# Shaping a minibinder against the ribonuclease VapC

The target is the ribonuclease VapC from Xanthomonadaceae: MKQRNGVLVDTCALIAFVNVVDPHHECATAYIEAAIQQQVPLYVSALTVAEFSNRQEFASIDQSVFIVEGFEAPEAALAGRMDAALTRDPSDHRVSLKVDVMLIAHAEKIGVTGILTCDHQLSKHCDRLRALNLTAVHPILTTQPFVPEKVHDPAVQGLLSPPPVH

The starting binder has 70 residues: MRKRSRREQAEEAWFAIIASLKAEAEKVLKGHHHHHGNSSAVTSRIVIIIRKRLLSSDFADKLRRLRRRR

This is the structural model for those sequences.
């Protein structure tokens, strides 16, 4: 049974982390500290790299502690299923929903615990997809109080050392 | 070792990078009482190193522009 591990950091959280005057800087930094402290790998999607749209920032991300993962056909297929399940409003479907859905599909395929984000729309899509049983990934919102345990699976397997009998 | 997935290899590399940054942070803190802020101070130093590596001159300039576009 594969256990979830890792946190995917989206564009807005990454910007908050590097920009000391960002209103979410302290919270984003605290979550990244918590992940490092708890030995939780930090991921960044190639979709986020593409959003920065230059090779220099991509090289900087490669030299950091963030694991950059490519977005490929299995991620795209899941994103399509998720998008179809969420389609209700054409305006939501056109732009913001597609990008958010792709990122959530990527997080699900990597198998991370959550997505660190400052974006309430991404969080809403993630919660909707969880209600539809299309992902177990949860949002970690910097707009809410800091809860360090969110970077880690709440059911700590070490505390449940013996696997369930069945 | 058995064939490990690309992601498993990436996570091993990540843990190695974190271990290296921890050693670097510990060297910096060694000029102070190394018992002060033990793992928390080390983690804070690691985060400073990571942020520094992300902040190139070009990236920092783009970040300043993004901050103002709100």
């Amino acid at each position: 049974m594969k256990q979830r591990n890792g946190v995917l950091v989206d564009t807005c959280a990454l910007i908050a982390f590097v920009n000391v005057v960002d209103p979410h800087h302290e919270c984003a930094t605290a979550y990244i500290e918590a992940a490092i402290q708890q030995q939780v790998p930090l991921y960044v999607s190639a979709l986020t790299v593409a959003e920065f749209s230059n090779r220099q920032e991509f090289a900087s991300i490669d030299q950091s502690v963030f694991i950059v993962e490519g977005f490929e056909a299995p991620e795209a297929a899941l994103a399509g299923r998720m998008d179809a399940a969420l389609t209700r409003d054409p305006s939501d479907h056109r732009v913001s929903l597609k990008v958010d859905v792709m990122l959530i599909a990527h997080a699900e395929k990597i198998g991370v615990t959550g997505i660190l984000t400052c974006d309430h729309q991404l969080s809403k899509h993630c919660d909707r997809l969880r209600a539809l049983n299309l992902t177990a990934v949860h949002p970690i919102l910097t707009t809410q109080p800091f809860v360090p345990e969110k970077v880690h699976d709440p059911a700590v397997q070490g505390l449940l050392s013996p696997p369930p009998v069945h | 070792m058995r064939k490990r997935s690309r992601r498993e290899q990436a996570e091993e590399a990540w843990f190695a990078i974190i271990a290296s940054l921890k050693a670097e942070a510990e060297k910096v803190l060694k000029g102070h009482h190394h018992h002060h802020g033990n793992s928390s101070a080390v983690t804070s130093r690691i985060v400073i190193i990571i942020r520094k590596r992300l902040l190139s001159s070009d990236f920092a300039d783009k970040l300043r522009r993004l901050r103002r576009r709100r």

The site combines hydrophobic target residues, including F17, I36, V65 and I67, with polar ones such as E33, Q37 and E69. The binder's first helix lies by target P41 and I67, its second crosses I36 and F17, and its third reaches F52 and E57.

All structures and outcomes here are computed predictions, untested by experiment. Each round mutates the working design, the best binder so far, and is judged against it.

## Along the binder's helices

Q: What does R51K/R53Y/K62R do to the strength of the complex?

A: It is predicted to weaken it. In the second helix, K51 hydrogen-bonds to target H25 and T29 but loses arginine's contacts with V18 and the F17 backbone. Y53 drops a bond to the target Q63 backbone, while R62 keeps the salt bridge to target E57. The starting design stays.

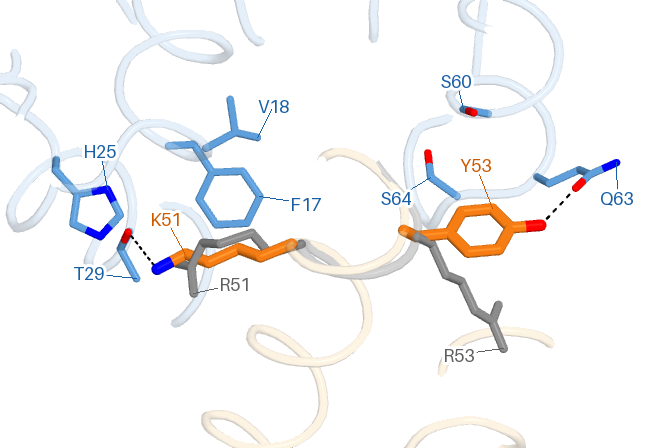
R51K/R53Y near target F17, T29 and Q63, with old side chains gray, new ones orange and target residues blue. Each close-up shows one of several predicted models, with close polar atoms joined by dashes; the text counts only contacts that most of the models share.

Q: How would R7Y/I46M/V47K/F59W change engagement with the target?

A: Predicted engagement falls sharply. Y7 trades the salt bridge with target E69 for packing and hydrogen bonds nearby. M46, K47 and W59 let go of target I36, F17 and F52 respectively, so lost hydrophobic contact may be the cost.

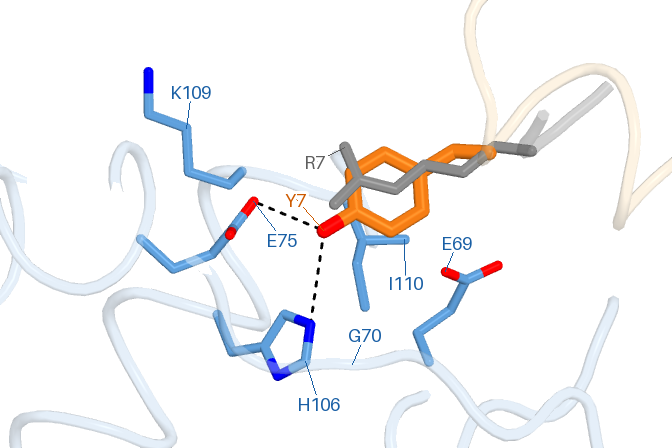
R7Y among target E69, E75, H106 and I110.

Q: Is R51A/L55P/L63I/R67K affinity-enhancing, reducing or neutral?

A: Strongly reducing, in the prediction. A51 is too short to keep arginine's contacts with target F17, V18 and T29, and I63 leaves target I15 and V18. Neither P55 nor K67 holds the target steadily.

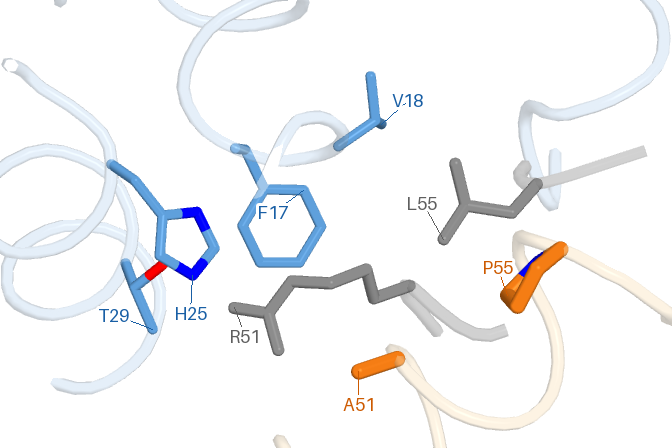
R51A/L55P beside target F17, V18 and T29.

Q: What does V47K/L55Y/F59Y do to the complex?

A: It is predicted to weaken it greatly, leaving no reliable placement for the binder. V47 sits against target F17 and E33, where a long, charged lysine may fit poorly, though either tyrosine could also contribute.

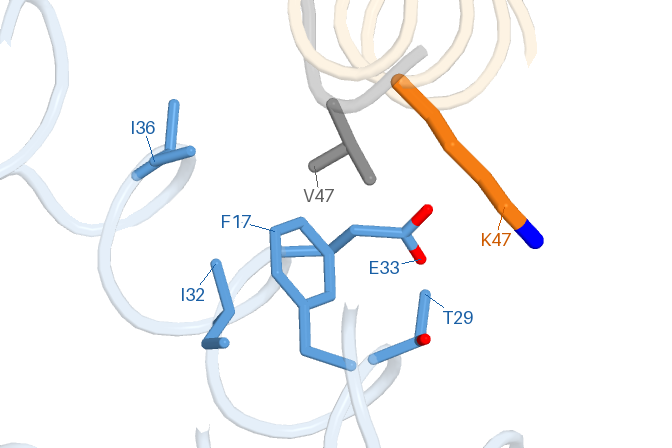
V47K near target F17, E33 and I36.

Q: How would R7Y/W14F/D58R alter engagement?

A: Modelled engagement is about unchanged. F14 loses tryptophan's hydrogen bond to the target V65 backbone but still packs against V65 and I67. Binder R6 takes over the salt bridge to target E69 that Y7 gives up, perhaps compensating. R58 stays peripheral, and the starting design remains.

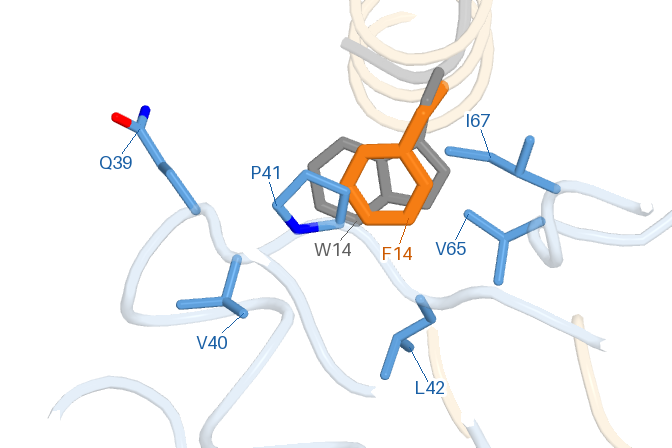
W14F against target P41, L42, V65 and I67.

## Around target F17 and V18

Q: How should S39L/R51H/L54S be classed for affinity?

A: As strongly reducing predicted affinity. H51 keeps the bond to the target F17 backbone but loses V18 and T29. Small, polar S54 gives up leucine's packing against target F17 and V18, and L39 cannot make serine's hydrogen bond to target Q37.

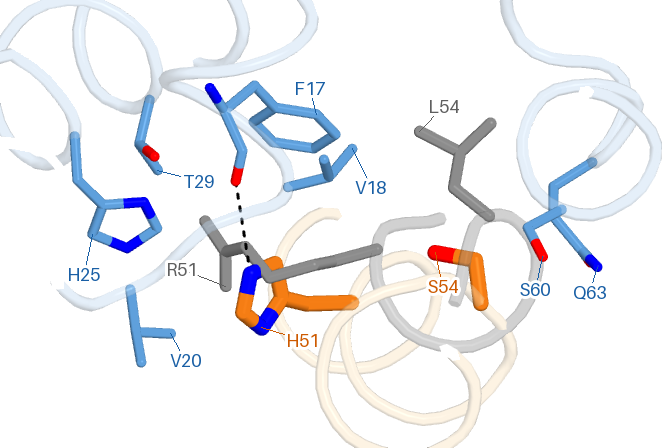
R51H/L54S around target F17, V18, H25 and S60.

Q: What does R51K/R53I/L63T/R67L do to binding strength?

A: Computed strength drops steeply. The binder sits differently, with I53 against target E33, I36 and Q37, whereas R53 bonds to target Q63. K51 and T63 lose their hold around target V18, which may help explain the move.

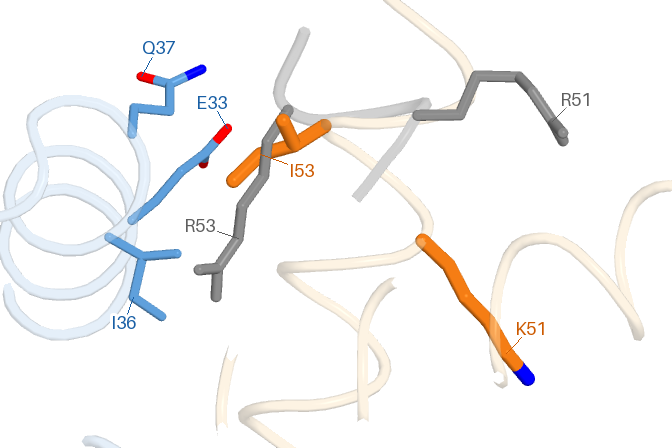
R53I/R51K with target E33, I36 and Q37, the old binder laid onto the new pose.

Q: How would I17V/R51H/D58E/F59V affect engagement?

A: It is expected to weaken it. H51 again misses target V18 and T29, and V59 loses the packing against target F52. E58 brings a negative charge close to target E57, probably unfavorably, while V17 only grazes the surface.

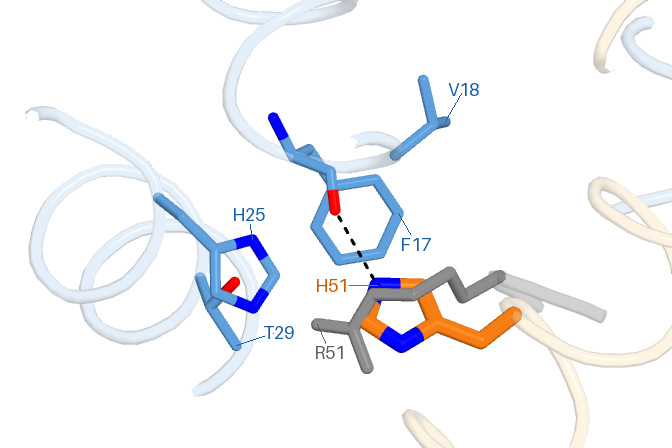
R51H beside target F17, V18 and T29.

## Target L42, V65 and the neighboring surface

Q: Does W14Q/T43I/R53S enhance affinity, reduce it or leave it alone?

A: It enhances predicted affinity and becomes the working design. In the first helix, Q14 hydrogen-bonds to the backbones of target L42 and V65, where tryptophan bonds only to V65. Glutamine's amide can both donate and accept, which plausibly suits exposed backbone.

I43 packs against target E33 and Q37, giving up threonine's hydrogen bond, and S53 releases target Q63. The binder shifts, bringing its A10 and E11 onto target I67 and its I50 onto target F66, while its F59 leaves target F52. No single mutation can claim the gain.

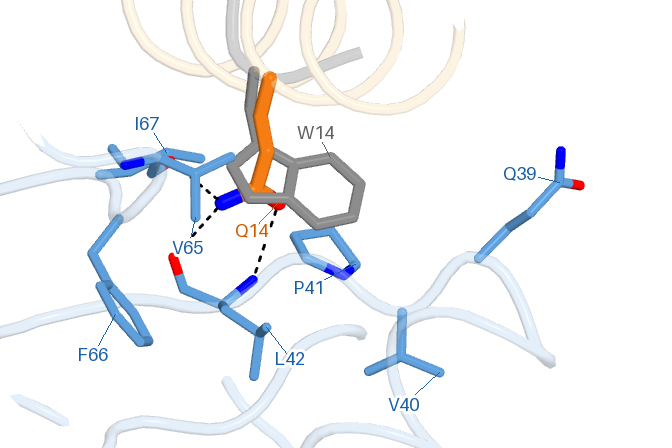
W14Q among target L42, V65, F66 and I67.

Q: What does Q14A/I18L/K62V do to the strength of the complex?

A: Predicted strength falls greatly, with no dependable pose. Alanine cannot make glutamine's bonds to the target backbone, a plausible cause. I18L also reshapes a side chain resting on target I36 and V65, whereas binder K62 has no steady contact to lose.

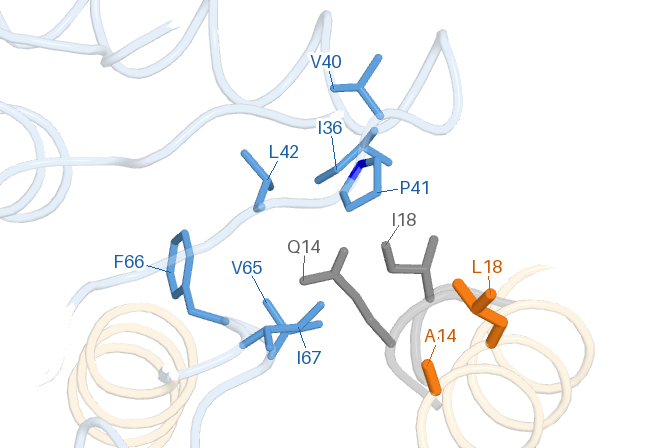
Q14A/I18L near target I36, L42 and V65, laid onto the earlier design's pose.

Q: How would R2Q/V47Y/S56L change engagement?

A: Modelled engagement is much weaker, and the placement is uncertain. Binder R2 and S56 are loop residues with little or no contact, so suspicion falls on a bulky tyrosine crowding target F17 and E33.

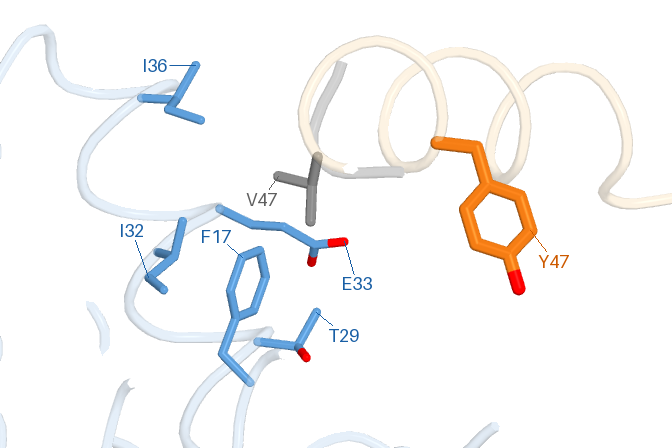
V47Y near target F17 and E33, laid onto the earlier design's pose.

Q: Is Q14V/F15Y/F59I affinity-enhancing, reducing or neutral?

A: Strongly reducing, by prediction. Without a trustworthy pose the cause is unclear, but valine lacks the amide that bonds to target L42 and V65. Y15 also adds a hydroxyl to a ring that lies against target Q39 and P41.

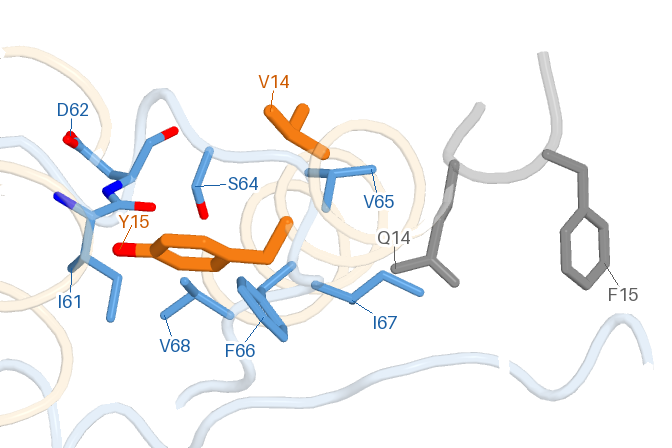
Q14V/F15Y near target V65, F66 and I67, laid onto the earlier design's pose.

## Across the site from target F17 to E69

Q: What does R51H/L55H/F59Y/K62N do to the complex?

A: It is predicted to weaken it substantially. H51 bonds to the target F17 and V18 backbones but loses H25 and T29, while Y59 picks up target E57. The binder shifts and sheds packing against target L42, V65 and F66, which may outweigh the new contacts.

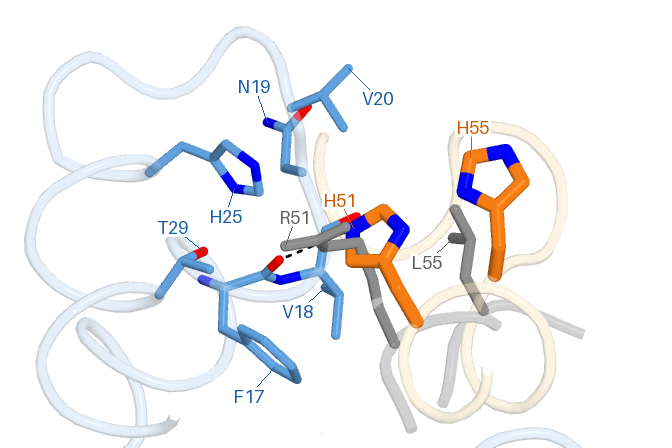
R51H/L55H beside target F17, V18 and H25.

Q: How would E11Y/S39Q/R51Y affect engagement?

A: Computed engagement drops sharply, and no clear pose emerges. Binder E11 and R51 hydrogen-bond to target Y43 and T29 respectively, and rigid rings may not fit where these flexible, charged side chains do.

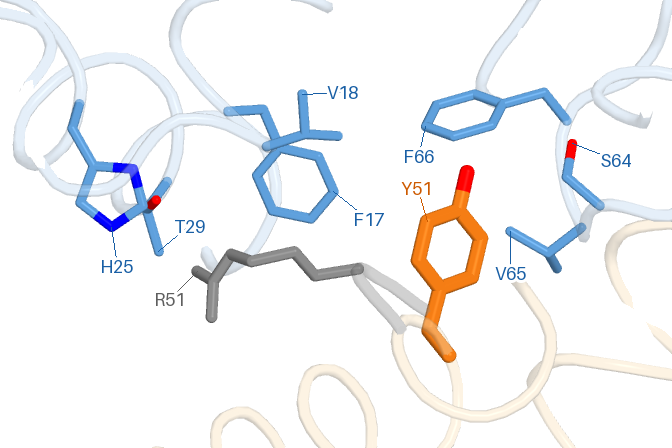
R51Y near target F17, V18 and T29, laid onto the earlier design's pose.

Q: How should Q14M/R51H/F59K be classed for affinity?

A: As strongly reducing predicted affinity, with the binder's position unresolved. Methionine is close to glutamine in size but cannot replace its bonds to target L42 and V65. R51H comes along too, so the blame cannot be separated.

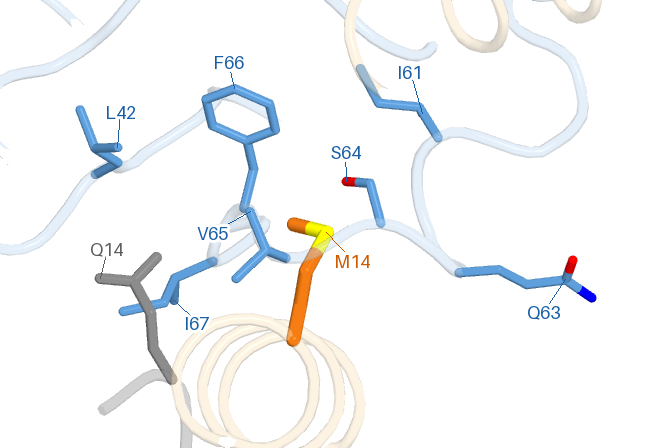
Q14M near target L42, V65 and I67, laid onto the earlier design's pose.

Q: What does R4L/S40R/I46V/V47A do to binding strength?

A: It is predicted to increase it, and this becomes the working design. V46 packs against target I36, which isoleucine only brushes, and A47 keeps target E33 while releasing F17. Smaller side chains may let the second helix settle better.

As the pose shifts, binder N38 hydrogen-bonds to target Q37, and binder E11 gains a salt bridge with target K2. Binder S44 loses its hydrogen bond to target E33, and R51 loses those to target F17 and T29. L4 and R40 make no steady contact, though an indirect contribution is possible.

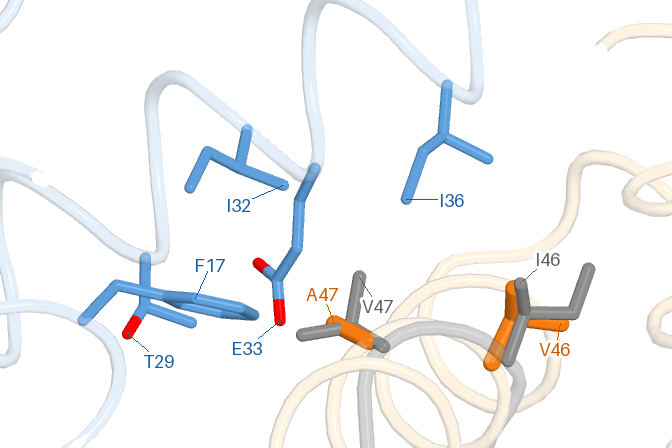
I46V/V47A beside target F17, E33 and I36.

Q: How would R7K/D58Q/K62H change engagement?

A: Predicted engagement is about the same, so the working design stays. K7 keeps target I110 but loses Y43 and E69, and binder E11 loses target K2 and I67. The salt bridges at this edge therefore seem dispensable. Binder positions 58 and 62 have no steady contact before or after.

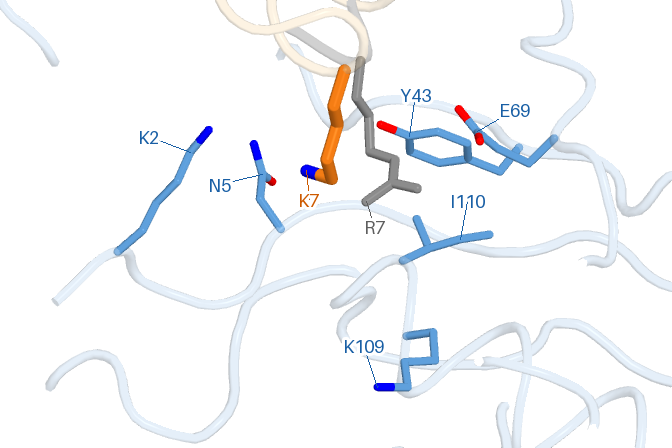
R7K among target K2, Y43, E69 and I110.

## The whole interface

The best design carries R4L/W14Q/S40R/T43I/I46V/V47A/R53S and is predicted to bind far better than the start, with a confidently modelled interface: MRKLSRREQAEEAQFAIIASLKAEAEKVLKGHHHHHGNSRAVISRVAIIIRKSLLSSDFADKLRRLRRRR

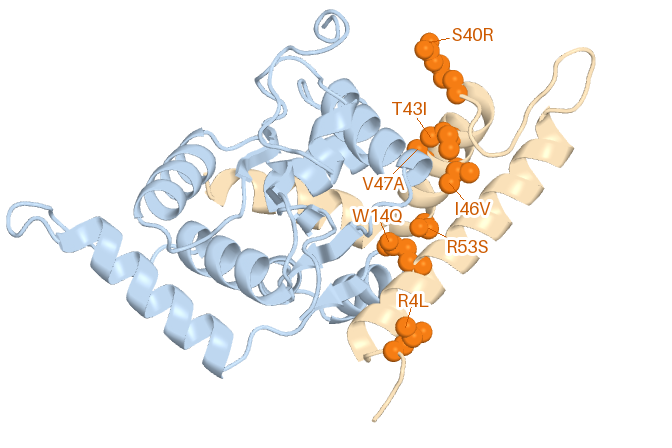
The final complex, with the target pale blue, the binder pale orange and side chains that differ from the start as orange spheres.

The predictions favor an interface carried by the binder's first two helices, although grouped mutations make each preference an inference. On the first, they favor glutamine at 14 to pair with the target L42 and V65 backbones, flanked by binder E11 and hydrophobic F15 and I18.

On the second, they favor isoleucine at 43 and small nonpolar residues at 46 and 47, facing target E33, I36 and Q37. Binder I50 and L54 cover target F17 and F66. Arginine is preferred at 51, perhaps for its long reach across target F17 and V18, since the best design does without its earlier hydrogen bonds.

The changes to avoid are long or bulky residues at binder position 47, alanine, valine or methionine at 14, and replacements for R51, all of which appear only in designs predicted to bind less well.